# Designing a Nanobody Against a DUF6794 Domain

The target is a DUF6794 domain-containing protein from Paenibacillus.

Target sequence: MRLRIDSLGGLIDYIIQNELTEKDKEFIVSIKESELIKLHFGLALYIRNNFELTDITKVPNLLKQYYDYKGIEKNSIGELFLHVDDISYDISIIIWERLRQLKA

Starting nanobody, numbered sequentially along the chain: QVQLVESGGGLVQAGDSLRLSCAASGRTISDYDIGWFRQALGKEREFVAVISSSGRYAYYTDSVKGRFTISRDNAKNTVYLQMNSLKPEDTAVYYCARLRDNRFAYEDDPDSFDYWGQGTQVTVSS

Folding the sequences together gives this model.
Amino acid sequence: MRLRIDSLGGLIDYIIQNELTEKDKEFIVSIKESELIKLHFGLALYIRNNFELTDITKVPNLLKQYYDYKGIEKNSIGELFLHVDDISYDISIIIWERLRQLKA
Amino acid sequence: QVQLVESGGGLVQAGDSLRLSCAASGRTISDYDIGWFRQALGKEREFVAVISSSGRYAYYTDSVKGRFTISRDNAKNTVYLQMNSLKPEDTAVYYCARLRDNRFAYEDDPDSFDYWGQGTQVTVSS
Repeated sequence: MRLRIDSLGGLIDYIIQNELTEKDKEFIVSIKESELIKLHFGLALYIRNNFELTDITKVPNLLKQYYDYKGIEKNSIGELFLHVDDISYDISIIIWERLRQLKA
Repeated sequence: QVQLVESGGGLVQAGDSLRLSCAASGRTISDYDIGWFRQALGKEREFVAVISSSGRYAYYTDSVKGRFTISRDNAKNTVYLQMNSLKPEDTAVYYCARLRDNRFAYEDDPDSFDYWGQGTQVTVSS
């Protein structure tokens, strides 16, 4: 069952504080910007399998905050297409950025 | 349980192309990230490529970038590795496997994968 943390910042803080070992943090920080795709197959895979990311009835505030983060405006012409792969990947990049800042 | 079976290997000349297939039986593959590894004689398995379950993301080891393309056809329950411009150093047994989905995974670590196939031999002569 996927955990429901209905806040983008809250989810990121929870993962950093409770789900990542020091070995995990060291691996993530070691990933070069040119190799960020590695996060999709590691950290992002873990995130999308263990946390609810897409069900508007379960995580409406998470999704609203994610749209704001991406700068995506809903519009009357286009459909907003969200794939759990993209959401989890973007969250993993934010975690990568924060961990590098904390180490520095 | 899922059973993965590789096929498409063979003996080819340098510069040739081959397409490997990784077919699943028993369960649908559409929920799984699938990777290819290879093992040359006397060496450890090394990561080649991985594709996400949706096909939206792929990652390649540096030595095959631009020459190999991983793809999937979830309707056929199959993942492919298109290998172009083959070199003698690509000679190996090629394995497909599922990236585990219940832990923090490292895509270049064989221990992060399961359901390994039996392998298909690719031999590239000079």

The structures were predicted, and how well each design might bind was judged by computation from those models, not measured.

## Round 1: D101G and N102D

The first round made two neighboring changes in CDR3 of the starting design. D101 lay against the target's N49, while its neighbor N102 had no steady contact with the target.

With both changes in place, the design was far more likely to bind, by the model, and it became the working design, the best so far. G101 now made a hydrogen bond to N49 through its backbone, and D102 just grazed Y46. Losing the side chain at 101 may have let the backbone come close to N49, though the two changes were not separated.

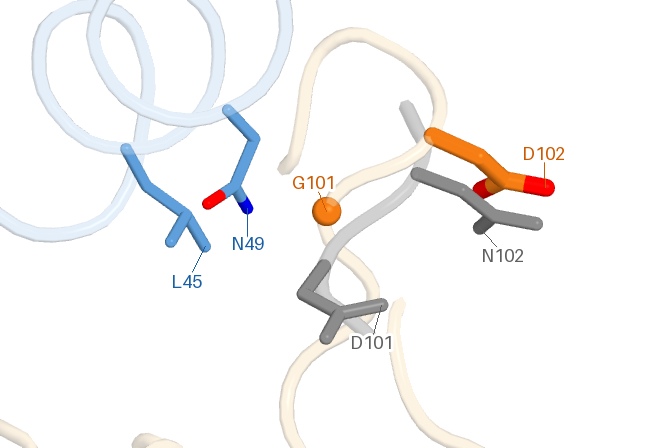
Close-up of D101G and N102D near the target's L45 and N49, with the old side chains in gray, the new ones in orange and the target in blue. Dashes in these pictures mark polar contacts in a single prediction; the description keeps to bonds found in a majority of the models.

## Round 2: R56Q, Y57F and F104H

This round touched two loops. In CDR2, R56 rested against H83 and formed a salt bridge with D86, and Y57 hydrogen-bonded to D86 while covering I37, H40, F41, D85 and Y89. In CDR3, F104 sat in a mostly greasy pocket formed by L20, D24, F27, I28, G42 and L43.

The trio was predicted to be severely damaging, and the working design stayed as it was. The model gave no reliable placement for the changed binder, so no new contacts can be read. Each change removed something plausible: a charge, a hydroxyl, a greasy ring. Which loss mattered most is unknown.

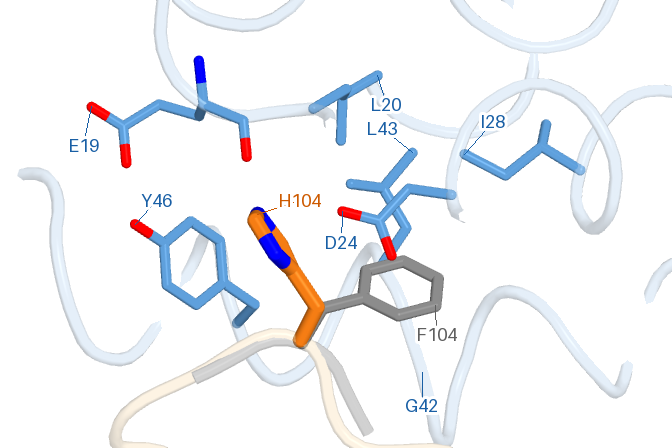
Close-up of F104H beside the target's L20, D24, I28 and L43.

## Round 3: Y106F

A single change in CDR3 removed one hydroxyl group. Y106 had hydrogen-bonded to the target's D24 and lain against F27.

The calculation favored the change, and F106 was carried forward. The new ring turned to K38 and F41. Nearby, the binder's E107 gained a salt bridge with K38, and A105 settled on F27, although G101 lost its hydrogen bond to N49. Phenylalanine, with no hydroxyl to satisfy, probably suits the greasy face of F41 better than tyrosine does.

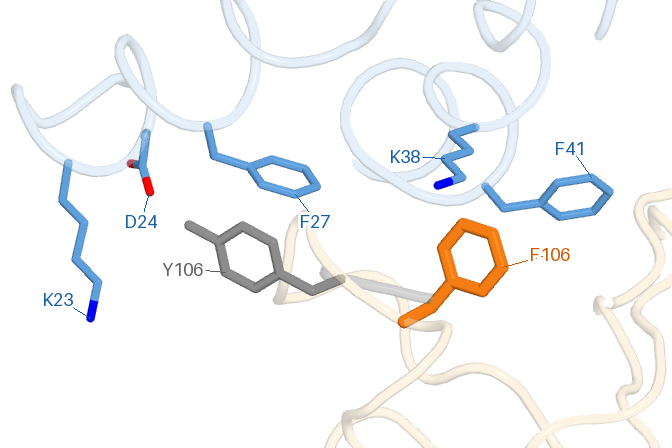
Close-up of Y106F with the target's D24, F27, K38 and F41.

## Round 4: A58T, F104I and A105V

One change fell in CDR2 and two in CDR3. A58 only brushed I37 and F41, F104 filled the pocket of L20, D24, F27, L43 and Y46, and A105 touched F27.

In silico, the trio performed about as well as the working design, so it was tolerated but not carried forward. I104 kept most of the pocket, lost F27, and gained a backbone-to-backbone hydrogen bond with L43. T58 and V105 touched what their predecessors had. The binder's E107 lost its salt bridge with K38. Isoleucine is greasy like phenylalanine, which may be why the pocket accepted it.

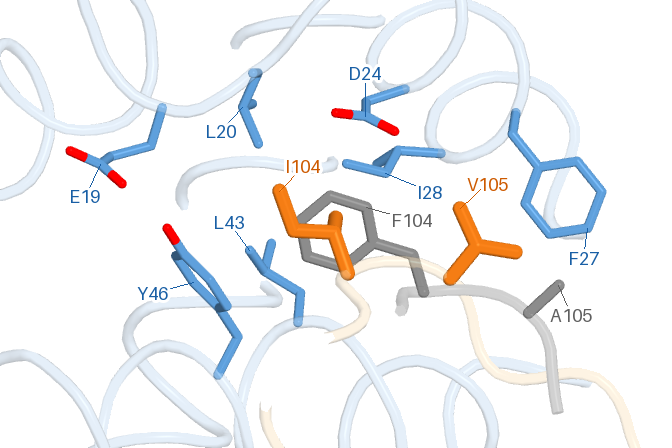
Close-up of F104I and A105V around the target's L20, D24, F27 and L43.

## Round 5: D33G, R56Y and Y57P

Three contact residues changed together. D33, in CDR1, touched F41 and L45 and formed a salt bridge with R48. In CDR2, R56 paired with D86 and lay against H83, while Y57 held its broad patch from I37 to Y89 and its hydrogen bond to D86.

By the model, this version was far less likely to bind, and the working design did not change. No dependable pose came back. The round removed two charges that faced opposite charges on the target, along with the aromatic ring at 57, so a large loss is unsurprising, but it can't be divided among the three.

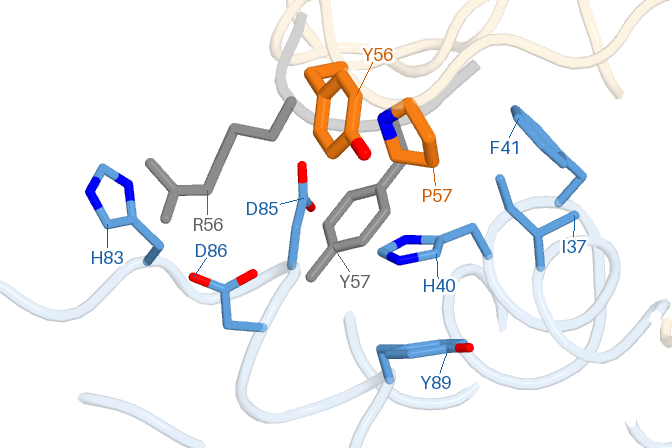
Close-up of R56Y and Y57P near the target's H40, F41, D85, D86 and Y89.

## Round 6: S53E

Here a small polar residue in CDR2 gave way to a longer, negatively charged one. S53 had only skimmed the target's D85.

Alone, the change was strongly disfavored by the calculation, and S53 stayed. E53 lay against H83 but sat close to D85, which carries the same charge. The binder's D33 also lost its contact with L45, and R56 lost H83. Repulsion between E53 and D85 is a likely contributor.

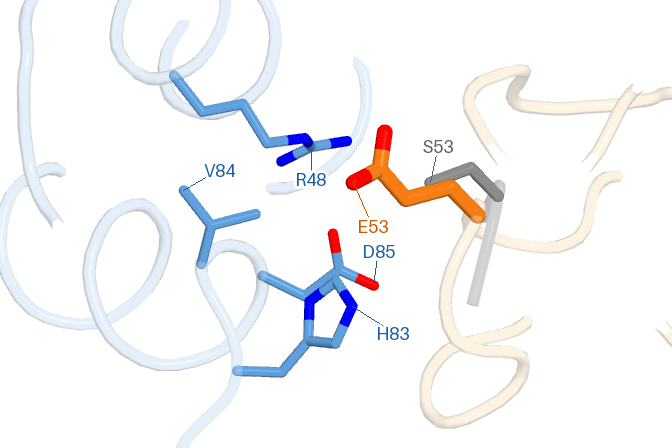
Close-up of S53E near the target's R48, H83 and D85.

## Round 7: S53E, A58T and F104I

S53E returned, this time with two of the changes from round 4. The starting contacts were as before: S53 skimmed D85, A58 brushed I37 and F41, and F104 filled its pocket.

Together, the three outperformed the working design in silico, and all were carried forward. E53 now formed a salt bridge with R48 while still touching H83. I104 reached L20, D24, I28, L43 and Y46, and again bonded backbone to backbone with L43. E53's pairing with R48, absent in round 6, may explain why the same glutamate fared differently here. The gain belongs to the combination, since neither A58T nor F104I was tested alone.

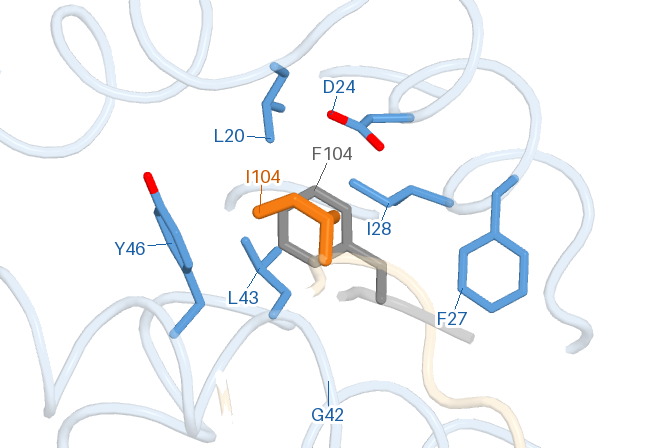
Close-up of F104I in the pocket of the target's L20, D24, I28, L43 and Y46.

## Round 8: S52Y, R56H and G101Y

Two CDR2 positions and one in CDR3 changed. S52 touched F41 and hydrogen-bonded to D85, R56 held its salt bridge with D86, and G101 lay lightly near L45, Y46 and N49.

This version underperformed badly in silico and was dropped. Y52 did gain contacts, covering H40, F41 and D85 and hydrogen-bonding to the backbone of H40. But H56 lost steady contact with the target, Y101 only grazed Y46, and the binder's D33 came away from F41 and L45. The bulk of Y52 may have crowded its neighbors.

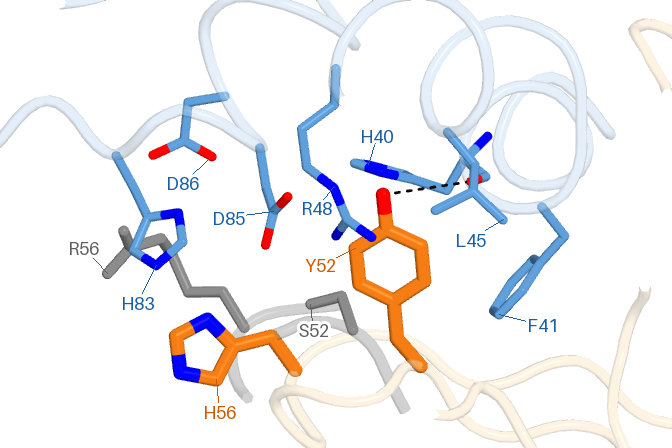
Close-up of S52Y and R56H with the target's H40, F41, D85 and D86.

## Round 9: D33K, A105L and F106Y

These changes spanned CDR1 and CDR3. D33 touched F41 and L45 and paired with R48, A105 sat on F27, and F106 lay on F41.

The set was predicted to be highly damaging, and the working design stood. No trustworthy pose emerged. D33K put a positive charge where the binder had faced the positively charged R48, so repulsion is a reasonable suspicion, but the other two changes may have contributed.

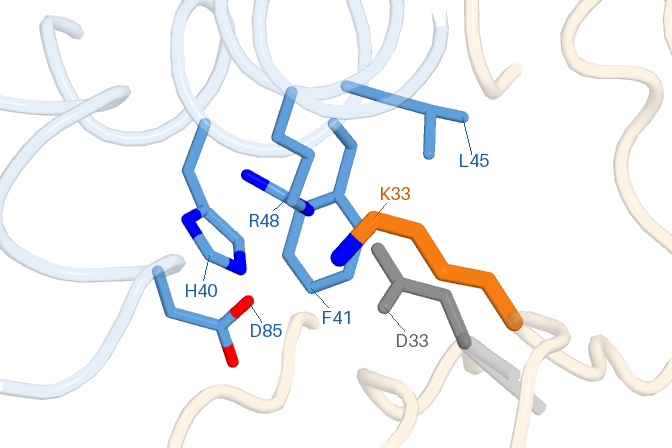
Close-up of D33K near the target's F41, L45, R48 and D85.

## Round 10: F106I

This round tested position 106 alone, replacing an aromatic side chain with a branched aliphatic one. F106 had rested on F41.

The change was disfavored by the calculation, and F106 stayed. I106 moved to F27. Next door, I104 lost L20, I28 and its backbone bond with L43. Greasiness alone was apparently not enough here; the flat aromatic ring seems to suit F41 better.

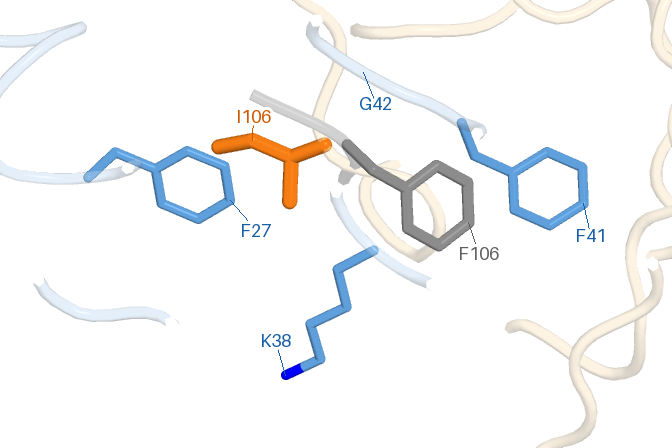
Close-up of F106I with the target's F27, K38, F41 and G42.

## Round 11: S52F and R56K

Both changes were in CDR2. S52 touched F41 and hydrogen-bonded to D85, and R56 paired with D86.

The pair came out far less likely to bind, by the model, and was not kept. K56 preserved the salt bridge with D86. F52 spread over H40, F41 and D85 but had no hydroxyl with which to bond D85, and the binder's D33 again lost F41 and L45. As in round 8, a large ring at 52 may have displaced its neighbor, though R56K was not tested alone.

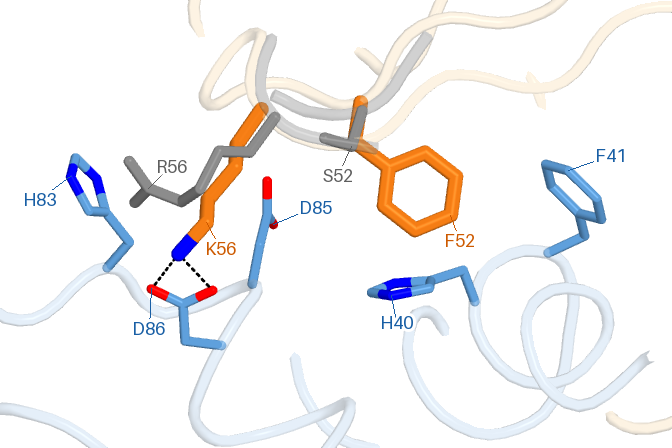
Close-up of S52F and R56K beside the target's H40, F41, D85 and D86.

## Round 12: D33S, D108Q and S112A

One change was in CDR1 and two were in CDR3. D33 touched F41 and L45 and formed a salt bridge with R48. Neither D108 nor S112 had steady contact with the target.

The trio was predicted to be advantageous and was carried forward. S33 kept F41 but gave up L45 and R48, Q108 and A112 still touched nothing steadily, and F106 regained K38. Because E53 still paired with R48, the charge at 33 may no longer have been needed. The contacts don't show whether the two distant changes helped.

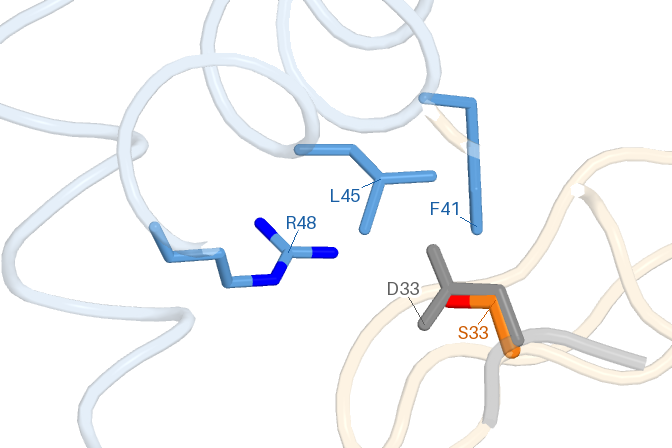
Close-up of D33S near the target's F41, L45 and R48.

## Round 13: E53D, T58S and F106Y

Two conservative changes in CDR2 joined a return to tyrosine in CDR3. E53 paired with R48 despite sitting near D85, T58 brushed I37 and F41, and F106 lay on K38 and F41.

The calculation disfavored this set heavily, so the working design remained. D53 kept the salt bridge and S58 the same light touch. Y106 swung back to D24 and F27, hydrogen-bonding to D24, while I104 lost L20, I28 and its backbone bond with L43. The tyrosine is the likeliest cause, in keeping with round 3, but it was not isolated here.

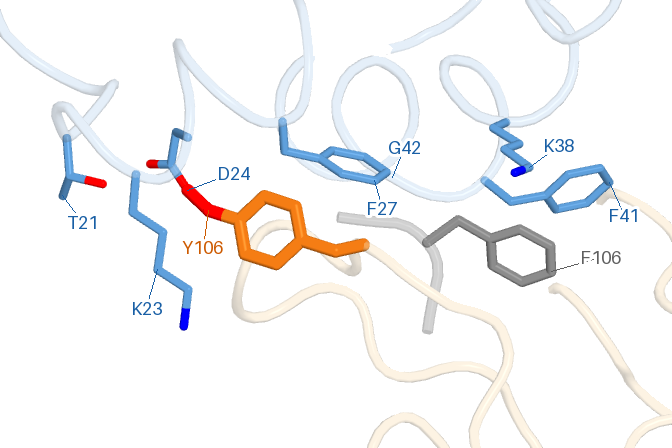
Close-up of F106Y with the target's D24, F27, K38 and F41.

## Round 14: S33W, I104R and F106W

Three much larger side chains went in together. S33 touched F41, I104 filled the pocket of L20, D24, I28, L43 and Y46, and F106 lay on K38 and F41.

Despite many new contacts, the design was predicted to be far worse than the working one, which was retained. R104 formed salt bridges with E19 and D24, W33 spread from H40 to D85, and W106 covered F41 and G42. Placing a charge in a largely greasy pocket probably carried a cost that the salt bridges did not repay, though the two tryptophans may share the blame.

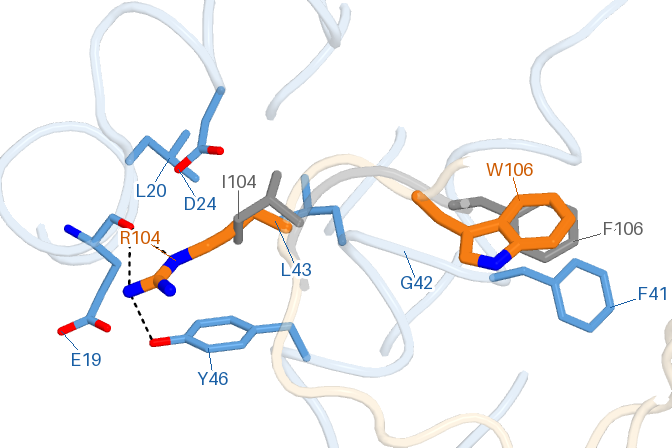
Close-up of I104R and F106W around the target's E19, D24, F41, L43 and Y46.

## Round 15: S52R, L99F and A105G

The changes were one in CDR2 and two in CDR3. S52 touched F41 and hydrogen-bonded to D85, L99 lay on F41 and L45, and A105 sat on F27.

In silico, the trio fell far short, and none of it was kept. R52 formed a salt bridge with D85 but came close to R48, which has the same charge. The binder's S54 lost its hydrogen bonds to D85 and its contact with H83. F99 kept its partners, while G105 lost F27. Crowding and repulsion around R52 are plausible causes.

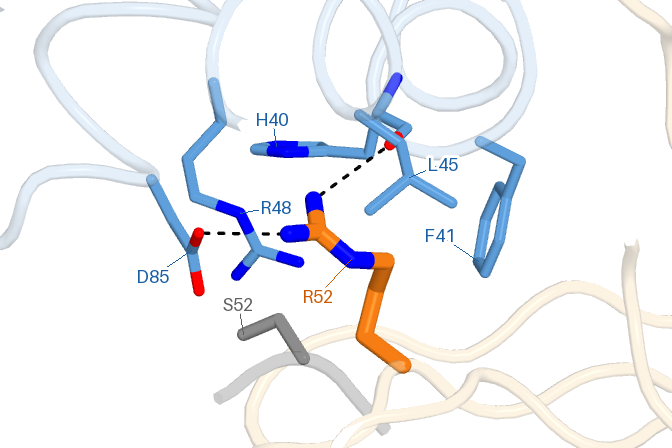
Close-up of S52R near the target's H40, F41, R48 and D85.

## Round 16: R56P, R100Q and A105L

R56, in CDR2, paired with D86 and touched F81. In CDR3, R100 skimmed N49 and A105 sat on F27.

By the model, this combination was less likely to bind, and the working design stayed. P56 had no steady contact, Q100 still skimmed N49, and L105 still sat on F27. The lost salt bridge with D86 is the clearest deficit.

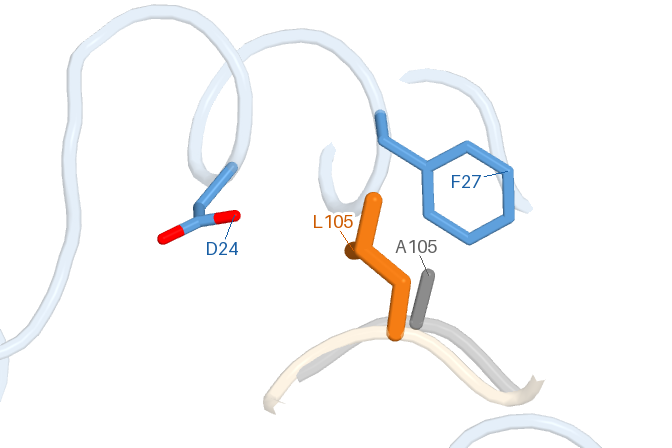
Close-up of A105L beside the target's D24 and F27.

## Round 17: E53S and I104L

The last round paired a return to serine in CDR2 with a subtle change in CDR3. E53 held R48 in a salt bridge, and I104 filled its pocket.

The pair was predicted to be damaging, though not drastically so, and was not adopted. S53 hydrogen-bonded to D85 but could not pair with R48. L104 kept L20, D24, L43, Y46 and the backbone bond, but lost I28. Either loss could account for the result.

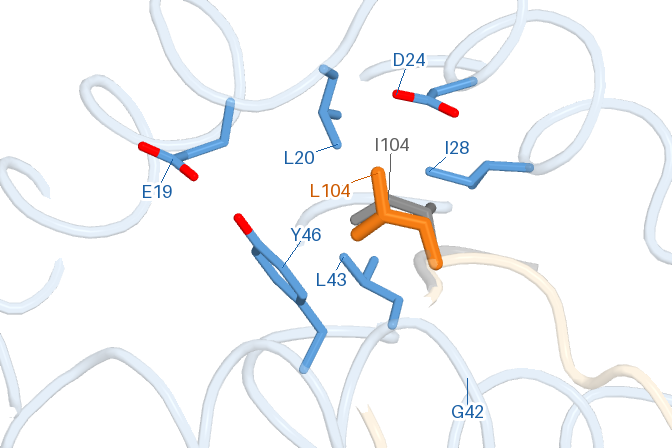
Close-up of I104L with the target's L20, D24, I28, L43 and Y46.

The overall best was therefore the round 12 design, predicted to be far better than the start.

Final nanobody: QVQLVESGGGLVQAGDSLRLSCAASGRTISDYSIGWFRQALGKEREFVAVISESGRYTYYTDSVKGRFTISRDNAKNTVYLQMNSLKPEDTAVYYCARLRGDRIAFEQDPDAFDYWGQGTQVTVSS

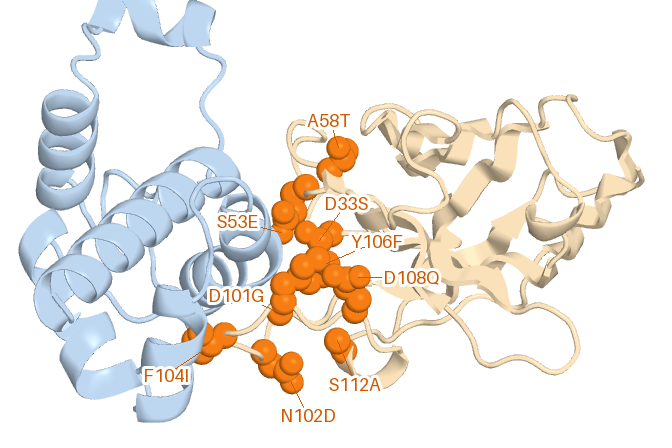
The whole final complex, with the target in pale blue, the binder in pale orange and the side chains that differ from the start as orange spheres.

## What this target wants from a binder

The predictions favor a greasy center with charged partners around it. At 106, phenylalanine is the best-supported choice: it beat tyrosine and isoleucine in single changes, and the set containing tryptophan did poorly. At 104, the pocket around L20 and L43 accepted phenylalanine or isoleucine, while sets with histidine or arginine fared badly and leucine remains in doubt.

Around the center, arginine at 56 is favored facing D86, since every set that replaced it lost ground, even one with lysine. Tyrosine at 57 is worth keeping, though it was never tested alone. Glutamate at 53 looks useful when it can pair with R48, but the same change was harmful in an earlier background. Its value depends on its surroundings.

Small residues appear to suit 33, 52 and 101. Serine at 33 came in with a favored set, though glycine there was part of a poor one. Every set with a bulky side chain at 52 was predicted to be much worse, as was the one with tyrosine at 101. Alanine at 105 is a safe choice on F27. Above all, the predictions advise against counting contacts: several poor designs gained new ones while disturbing their neighbors.